# Substitutions in a nanobody against a stress-response A/B barrel protein

The target was a stress-response A/B barrel domain-containing protein from rosids, possibly a single domain of it: MGEFKHLVIVKFKEDVVVEDILKDLEKMVAEIDSVKSFEWGQDLESPEMLRQGFTHAFLTTFDKKEDYTVFVGHPKHQEFSATFSTVLEKIVLLDFPATLVKPPPKAPAEEPPATLNDQK

The starting binder was a nanobody (VHH): EVQLVESGGGLVQPGGSLRLSCAASGFTFSDYIMSWVRQAPGKGLEWIGRIINPDIINYNPSLKSLVTISRDNSKNTLYLQMNSLRAEDTATYYCARNRPGNLRELAGLDIWGQGTTVTVSS

Predicted starting complex, target first:
């Protein structure tokens, strides 16, 4: 069974300094050990009718659902969420156990495990 | 059909308290963000706040010290507790439902109640 994913897609209010919000979000995530990985992006050029005005996506990955539960209950997350909710025009939230269908390619093993080759 | 019905309004003296209720029907109440809005006589609409879930409630900063929003999903009821009321709090108070995923304060509201009137007077 795969990882657990917390996906948030938003549009920020017009007068929001998005860079400052992103810095606060990155800090909050870094302070919570239950998070396996976190990435975000701004939409590049999706057709407007399909994008429906959303501009940013945030993906938090956990090894298991229990780590997600720790994350959402963490005081730092609760503090950030109270502020974050005030700067958004709209939001979509999906929380799901991921089904991994096509795993990423692994770096090739050149011989029986060799530390120098893993450094590439 | 979707309905929101406010109650609990009336006459109250300055410094007093009131709790307003909003009974919801015709939709899955727990699935929606709910808002309170007021309109003083002769004035425009003033957004009071919204409850996204029990842990996340957003308030109009100018009203934050005067109001508390809560909900009871088992009773399909939204509440507005108002304390230390002043004459300037005289208004018609509306509950409203937020359009799914829309966090715009007034423009994001799709279903409104008929309102309940609060008069703060000596």
């Amino acid at each position: 069974m795969g990882e657990f994913k917390h996906l948030v897609i938003v549009k920020f209010k017009e007068d929001v300094v998005v860079e400052d919000i992103l810095k606060d979000l990155e800090k909050m995530v870094a302070e919570i050990d239950s998070v396996k990985s976190f990435e975000w992006g701004q939409d590049l050029e999706s057709p407007e009718m399909l994008r429906q005005g959303f501009t940013h996506a945030f993906l938090t990955t956990f090894d298991k659902k229990e780590d997600y539960t720790v994350f959402v209950g963490h005081p730092k997350h609760q503090e950030f969420s109270a502020t974050f909710s005030t700067v958004l025009e709209k939001i979509v939230l999906l929380d799901f156990p991921a089904t991994l269908v096509k795993p990423p390619p692994k770096a090739p093993a050149e011989e029986p495990p060799a530390t120098l080759n893993d450094q590439k | 059909e979707v309905q929101l019905v406010e109650s609990g309004g009336g006459l109250v003296q300055p410094g007093g308290s009131l709790r307003l209720s909003c009974a919801a029907s015709g939709f899955t109440f727990s699935d929606y963000i709910m808002s309170w809005v007021r309109q003083a006589p002769g004035k425009g609409l003033e957004w009071i706040g919204r409850i996204i879930n029990p842990d996340i409630i957003n308030y109009n900063p100018s009203l934050k010290s005067l109001v508390t929003i809560s909900r009871d999903n088992s009773k399909n009821t939204l509440y507005l507790q108002m304390n230390s009321l002043r004459a300037e709090d005289t208004a018609t108070y509306y509950c409203a439902r937020n359009r799914p995923g829309n966090l715009r304060e007034l423009a994001g509201l799709d279903i409104w109640g008929q309102g309940t009137t609060v008069t703060v007077s000596s």

The site ran from a target helix bearing Ser85, through Leu88 in a loop, into the strand from Glu89 to Ile91, with Lys13 on another loop. From the binder's CDR2, Arg50 and Asn58 hydrogen-bonded to Ser85, while CDR3 lay along the strand and reached Lys13. Numbering is sequential along each chain and follows no antibody scheme.

All structures and binding effects here were computed, not measured, and may be mistaken. Each candidate was compared with its parent, the best design up to that point.

## G101K

The binder's Gly101, in CDR3, shared a backbone hydrogen bond with target Ile91. Lysine here was predicted to impair binding severely, and the parent was kept. No reliable pose emerged. Glycine probably allowed a close approach or a backbone conformation that lysine could not match.

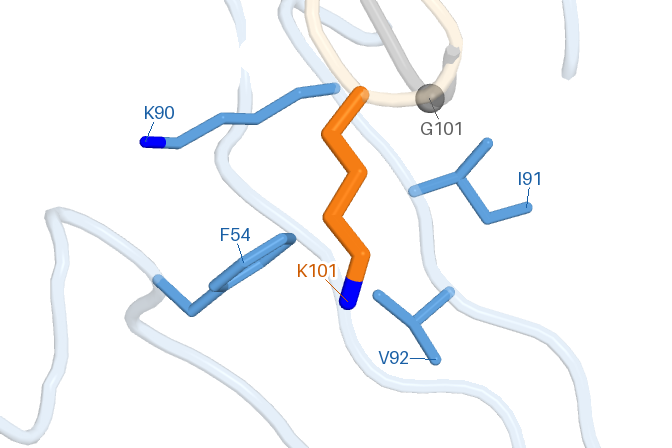
G101K laid onto the parent's pose, with the old side chain gray, the new one orange, and target Phe54, Lys90, Ile91 and Val92 blue. Throughout, dashed lines are the polar contacts of just the one model drawn; only those that persist from model to model count as bonds in the text.

## L103S

Leu103 in CDR3 rested against target Leu88, Glu89 and Ile91, and its backbone hydrogen-bonded to that of Glu89. The serine candidate came out far behind in the prediction and was dropped. It could not be placed with confidence, plausibly because a small polar side chain left that largely nonpolar patch uncovered.

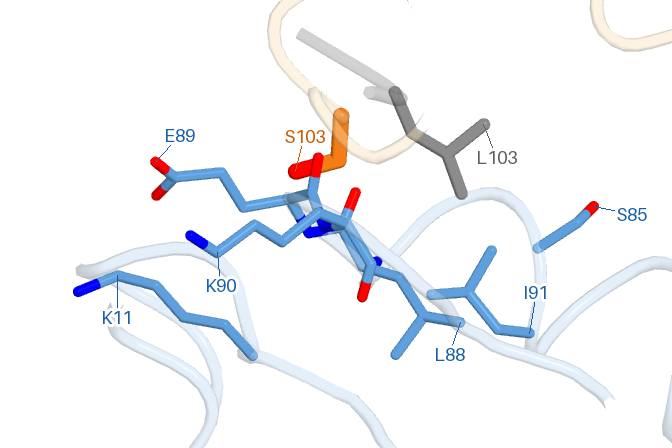
L103S laid onto the parent's pose, near target Leu88, Glu89 and Ile91.

## I52N

Asparagine replaced Ile52 of CDR2, which only grazed target Ser85. This candidate ranked far worse and was set aside. Its binding mode was uncertain, and so light a contact hardly explains the loss. Isoleucine may have supported the binder's own loops in a way a polar residue could not.

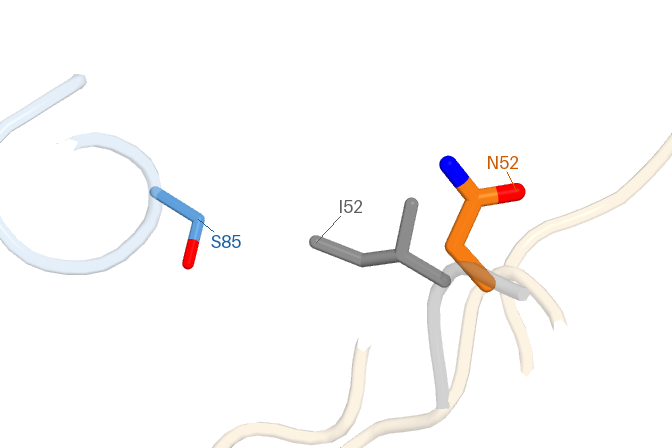
I52N laid onto the parent's pose, beside target Ser85.

## N58D

Asn58 in CDR2 hydrogen-bonded to target Ser85. Changing it to aspartate was predicted to impair binding, so asparagine stayed. The model gave no dependable complex. Aspartate has nearly the same shape, but it adds a charge and lacks the amide's hydrogen-bond donor, and either difference could have mattered.

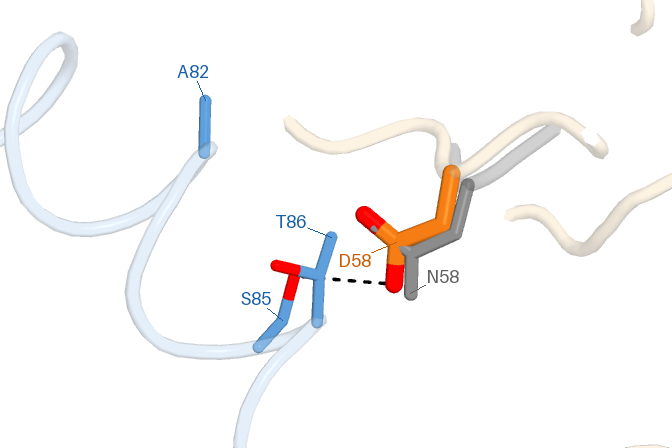
N58D with target Ala82, Ser85 and Thr86.

## E105I

The binder's Glu105 formed a salt bridge with target Lys13. With isoleucine there, the candidate fell far behind in the prediction and was discarded. No convincing pose remained. A hydrocarbon side chain cannot pair with lysine's charge, so the substitution probably removed an anchor for CDR3.

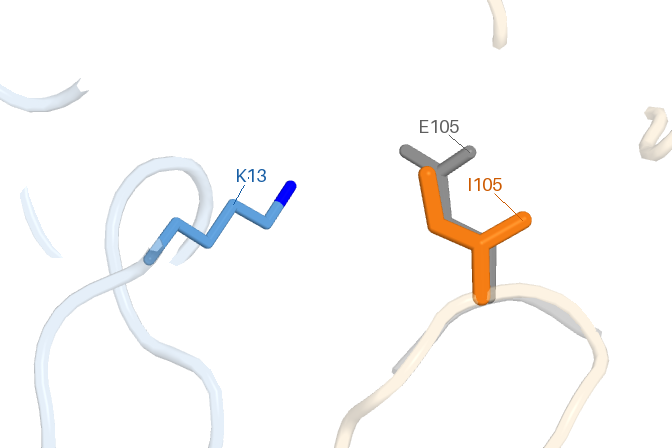
E105I laid onto the parent's pose, beside target Lys13.

## L103M

Methionine replaced the binder's Leu103, which lay against target Leu88, Glu89 and Ile91. The substitution was predicted to improve binding, and this candidate became the parent. Met103 kept those contacts and the backbone bond to Glu89, and also reached Ser85 and Lys90. Its longer, flexible chain apparently covered more of the junction between helix and strand while remaining nonpolar.

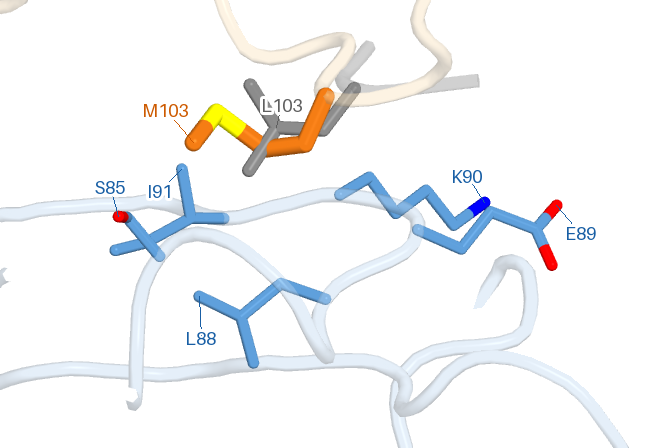
L103M with target Ser85, Leu88, Glu89, Lys90 and Ile91.

## N102D

Asn102 in CDR3 made only glancing contact with target Glu89. Aspartate ranked better and was carried forward. It touched Glu89 just as lightly, and the binder's Arg104 lost its salt bridge to that residue. The contacts do not explain the gain, though an effect on the loop's shape is possible.

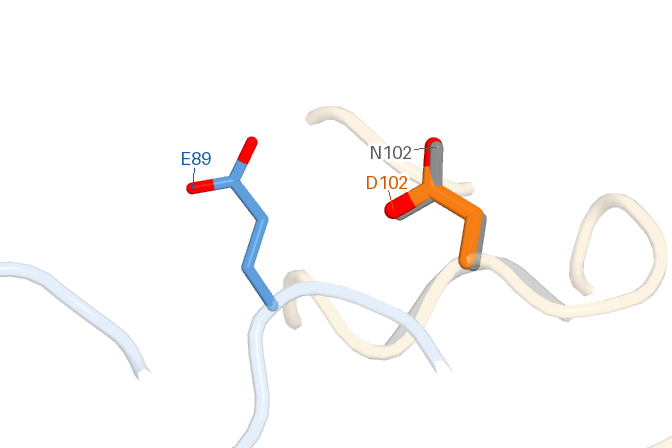
N102D beside target Glu89.

## M103L

With Asp102 in place, leucine was restored at the binder's Met103, which touched target Ser85 and the stretch from Leu88 to Ile91. The candidate came out behind in the prediction, so methionine remained. Leucine preserved the backbone bond to Glu89 but packed only against Leu88 and Ile91, suggesting that methionine's wider reach was its advantage.

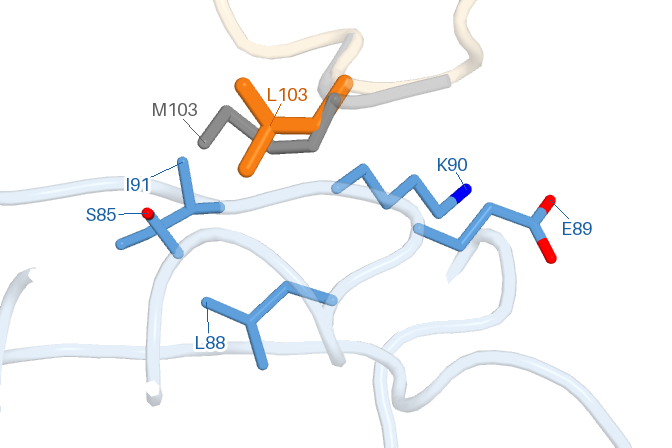
M103L with target Ser85, Leu88, Glu89, Lys90 and Ile91.

## N53D and D55N

Two CDR2 residues changed together: Asn53, which had no persistent target contact, became aspartate, and Asp55, which brushed target Gln78, became asparagine. The pair was predicted to improve binding, and both entered the parent. Asp53 still made no steady contact, whereas Asn55 settled against Gln78. A neutral amide may have suited that glutamine better, but neither substitution was tried alone, so the credit cannot be divided.

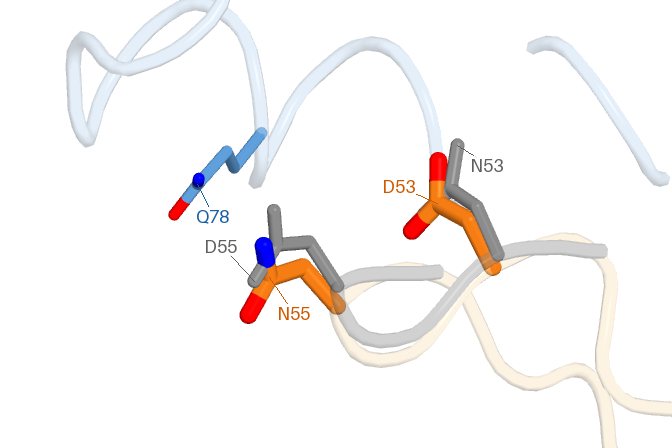
N53D and D55N with target Gln78.

## I52F

The binder's Ile52, still in marginal contact with target Ser85, was changed to phenylalanine. The candidate ranked worse and was not kept, even though the ring packed against Ser85. Since both a polar and a larger aromatic residue had lost here, isoleucine's compact, branched, nonpolar shape may have mattered more than added target contact.

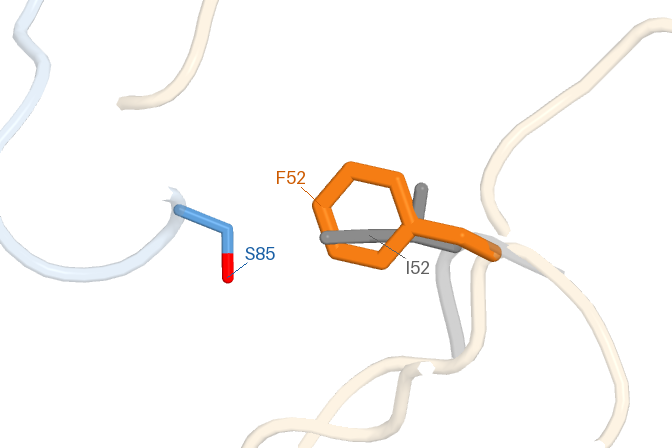
I52F beside target Ser85.

## M103R

Arginine took the place of the binder's Met103, which spanned target Ser85 and Leu88 through Ile91. The prediction put this candidate far behind, and the parent stood. No trustworthy pose was found. Arginine is long and flexible too, but its charged tip was probably a poor match for Leu88 and Ile91, especially with target lysines nearby.

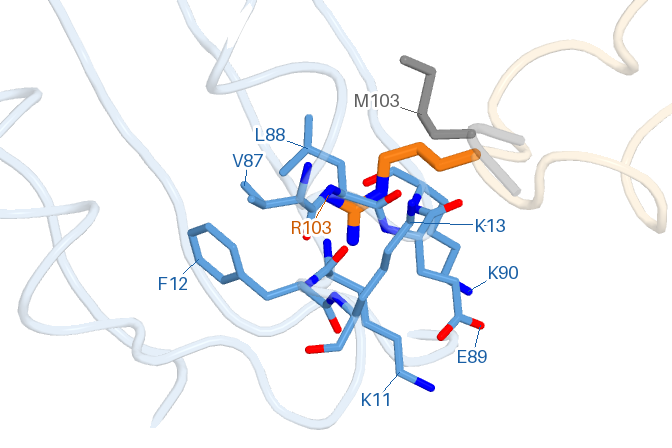
M103R laid onto the parent's pose, near target Lys11, Lys13, Leu88, Glu89 and Lys90.

## R104Y

Arg104 in CDR3 leaned on target Glu89. Tyrosine in its place was predicted to impair binding greatly and was not retained. Yet it packed against both Lys13 and Glu89 and hydrogen-bonded to Glu89, so the contacts do not account for the result. Arginine's positive charge may have been useful near Glu89 and the binder's own acidic residues, even without a salt bridge.

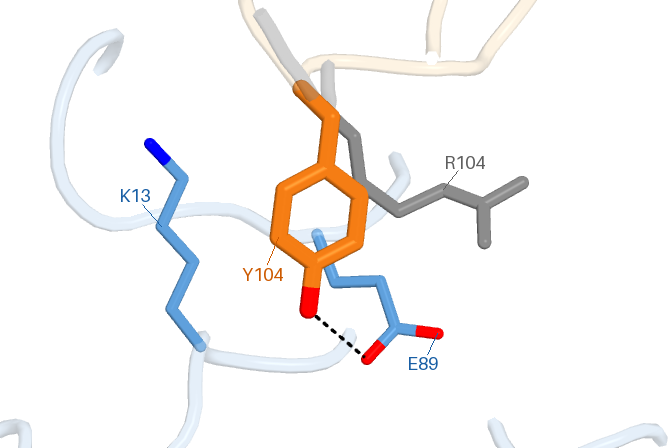
R104Y with target Lys13 and Glu89.

## M103L and R104A

This candidate put leucine at the binder's Met103, which covered target Ser85 and Leu88 through Ile91, and alanine at Arg104, which touched Glu89. It ranked far worse, and neither substitution was kept. The complex could not be modelled reliably. Leucine alone had cost less in an earlier parent, which hints that removing arginine added to the loss, but R104A was never isolated.

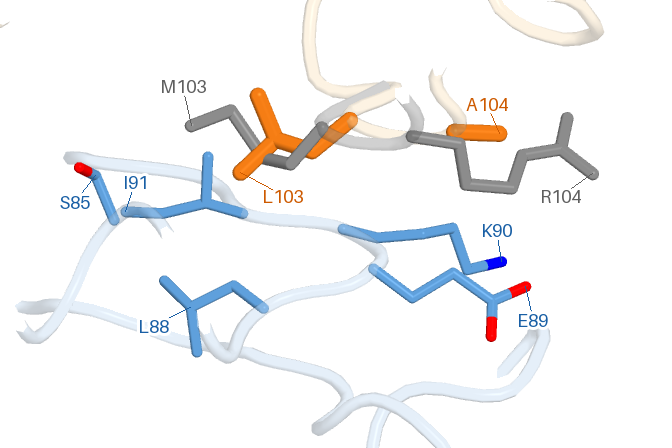
M103L and R104A with target Ser85, Leu88, Glu89, Lys90 and Ile91.

## I56L

Ile56 in CDR2 sat against Ser81 on the target helix. Leucine came out ahead in the prediction and joined the parent. It contacted both Ser81 and Ala82, although the binder's Asn58 lost a hydrogen bond to the Ala82 backbone. Moving the side-chain branch one carbon outward probably gave a better fit over these small helix residues.

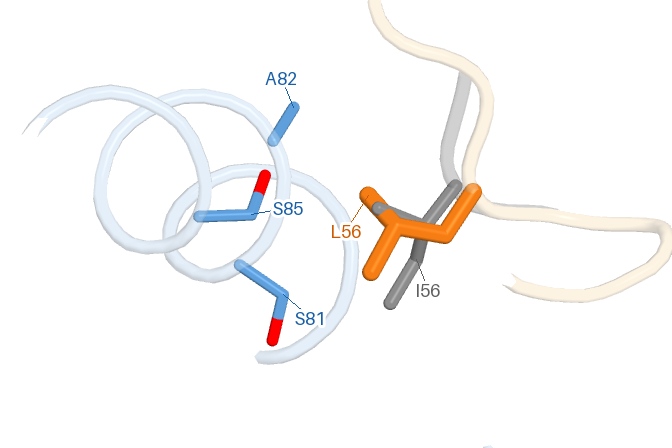
I56L with target Ser81, Ala82 and Ser85.

## M103L alongside Leu56

In this parent, the binder's Met103 touched target Ser85, Leu88, Glu89 and Ile91. Returning to leucine ranked worse, and methionine was retained. The backbone bond survived, but packing again shrank to Leu88 and Ile91, and the binder's Arg50 now lay close to target Lys13. Reduced coverage was the likely cost, perhaps with some repulsion between those positive charges.

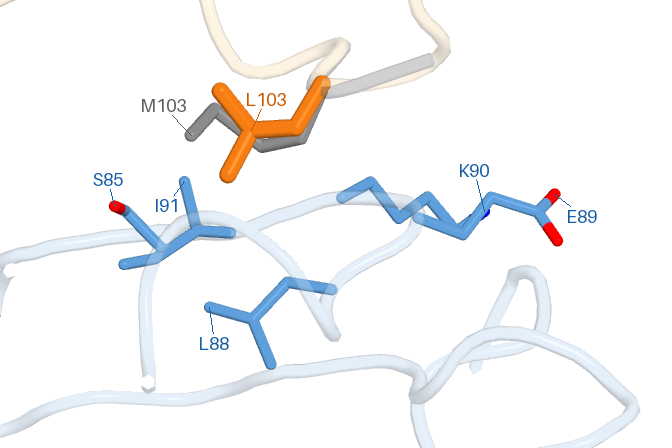
M103L with target Ser85 and Leu88 through Ile91.

## E105D

The binder's Glu105, paired with target Lys13, was shortened to aspartate. This was predicted to impair binding, so glutamate stayed. The salt bridge persisted, but the binder's Arg50 came close to the like-charged Lys13. The shorter acid may have held the lysine in a less favorable position, which suggests that reach mattered as well as charge.

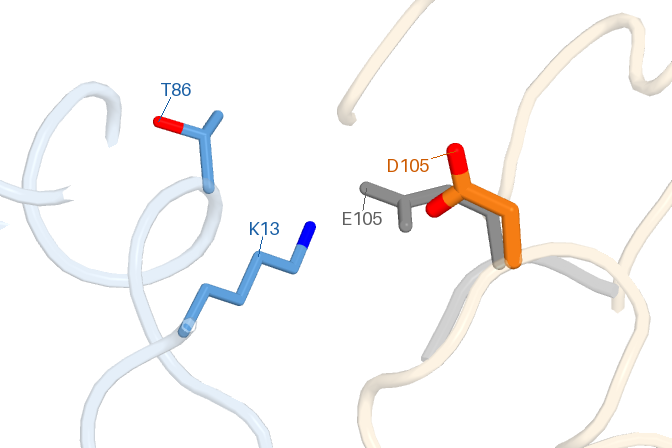
E105D with target Lys13 and Thr86.

## The design with N53D, D55N, I56L, N102D and L103M

The best design overall was the candidate produced by I56L, which carried these five substitutions and ranked far better than the start. Its interface was predicted with confidence.

Its sequence was: EVQLVESGGGLVQPGGSLRLSCAASGFTFSDYIMSWVRQAPGKGLEWIGRIIDPNLINYNPSLKSLVTISRDNSKNTLYLQMNSLRAEDTATYYCARNRPGDMRELAGLDIWGQGTTVTVSS

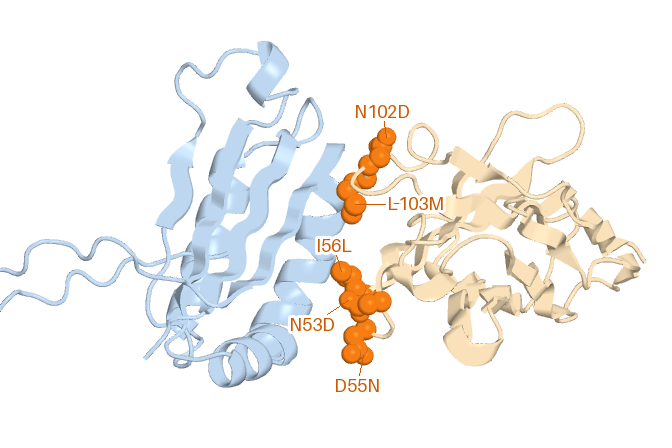
The whole final complex, with the target pale blue, the binder pale orange and the side chains that differ from the start as orange spheres.

## What this target wants from a binder

The predictions favored a CDR3 that paired its backbone with the target strand, through Gly101 to Ile91 and Met103 to Glu89. Position 103 did best with a long, flexible, nonpolar side chain: leucine covered less, and serine and arginine fared far worse. Arginine was preferred at 104, beside target Glu89, and position 105 called for glutamate's charge and length opposite target Lys13.

Along the target helix, the favored CDR2 kept Arg50 and a neutral Asn58 hydrogen-bonded to Ser85, with Asn58 also against Thr86 and Leu56 over Ser81 and Ala82. The models also preferred Ile52, Asp102 and the pairing of Asp53 with Asn55 in the binder, for less clear reasons.

The predictions argued against lysine at binder position 101, polar or charged residues at 103, an acid at 58, and replacing Arg104 or Glu105. Extra contact alone did not ensure better predicted binding, since Phe52 and Tyr104 each touched more of the target and still ranked worse.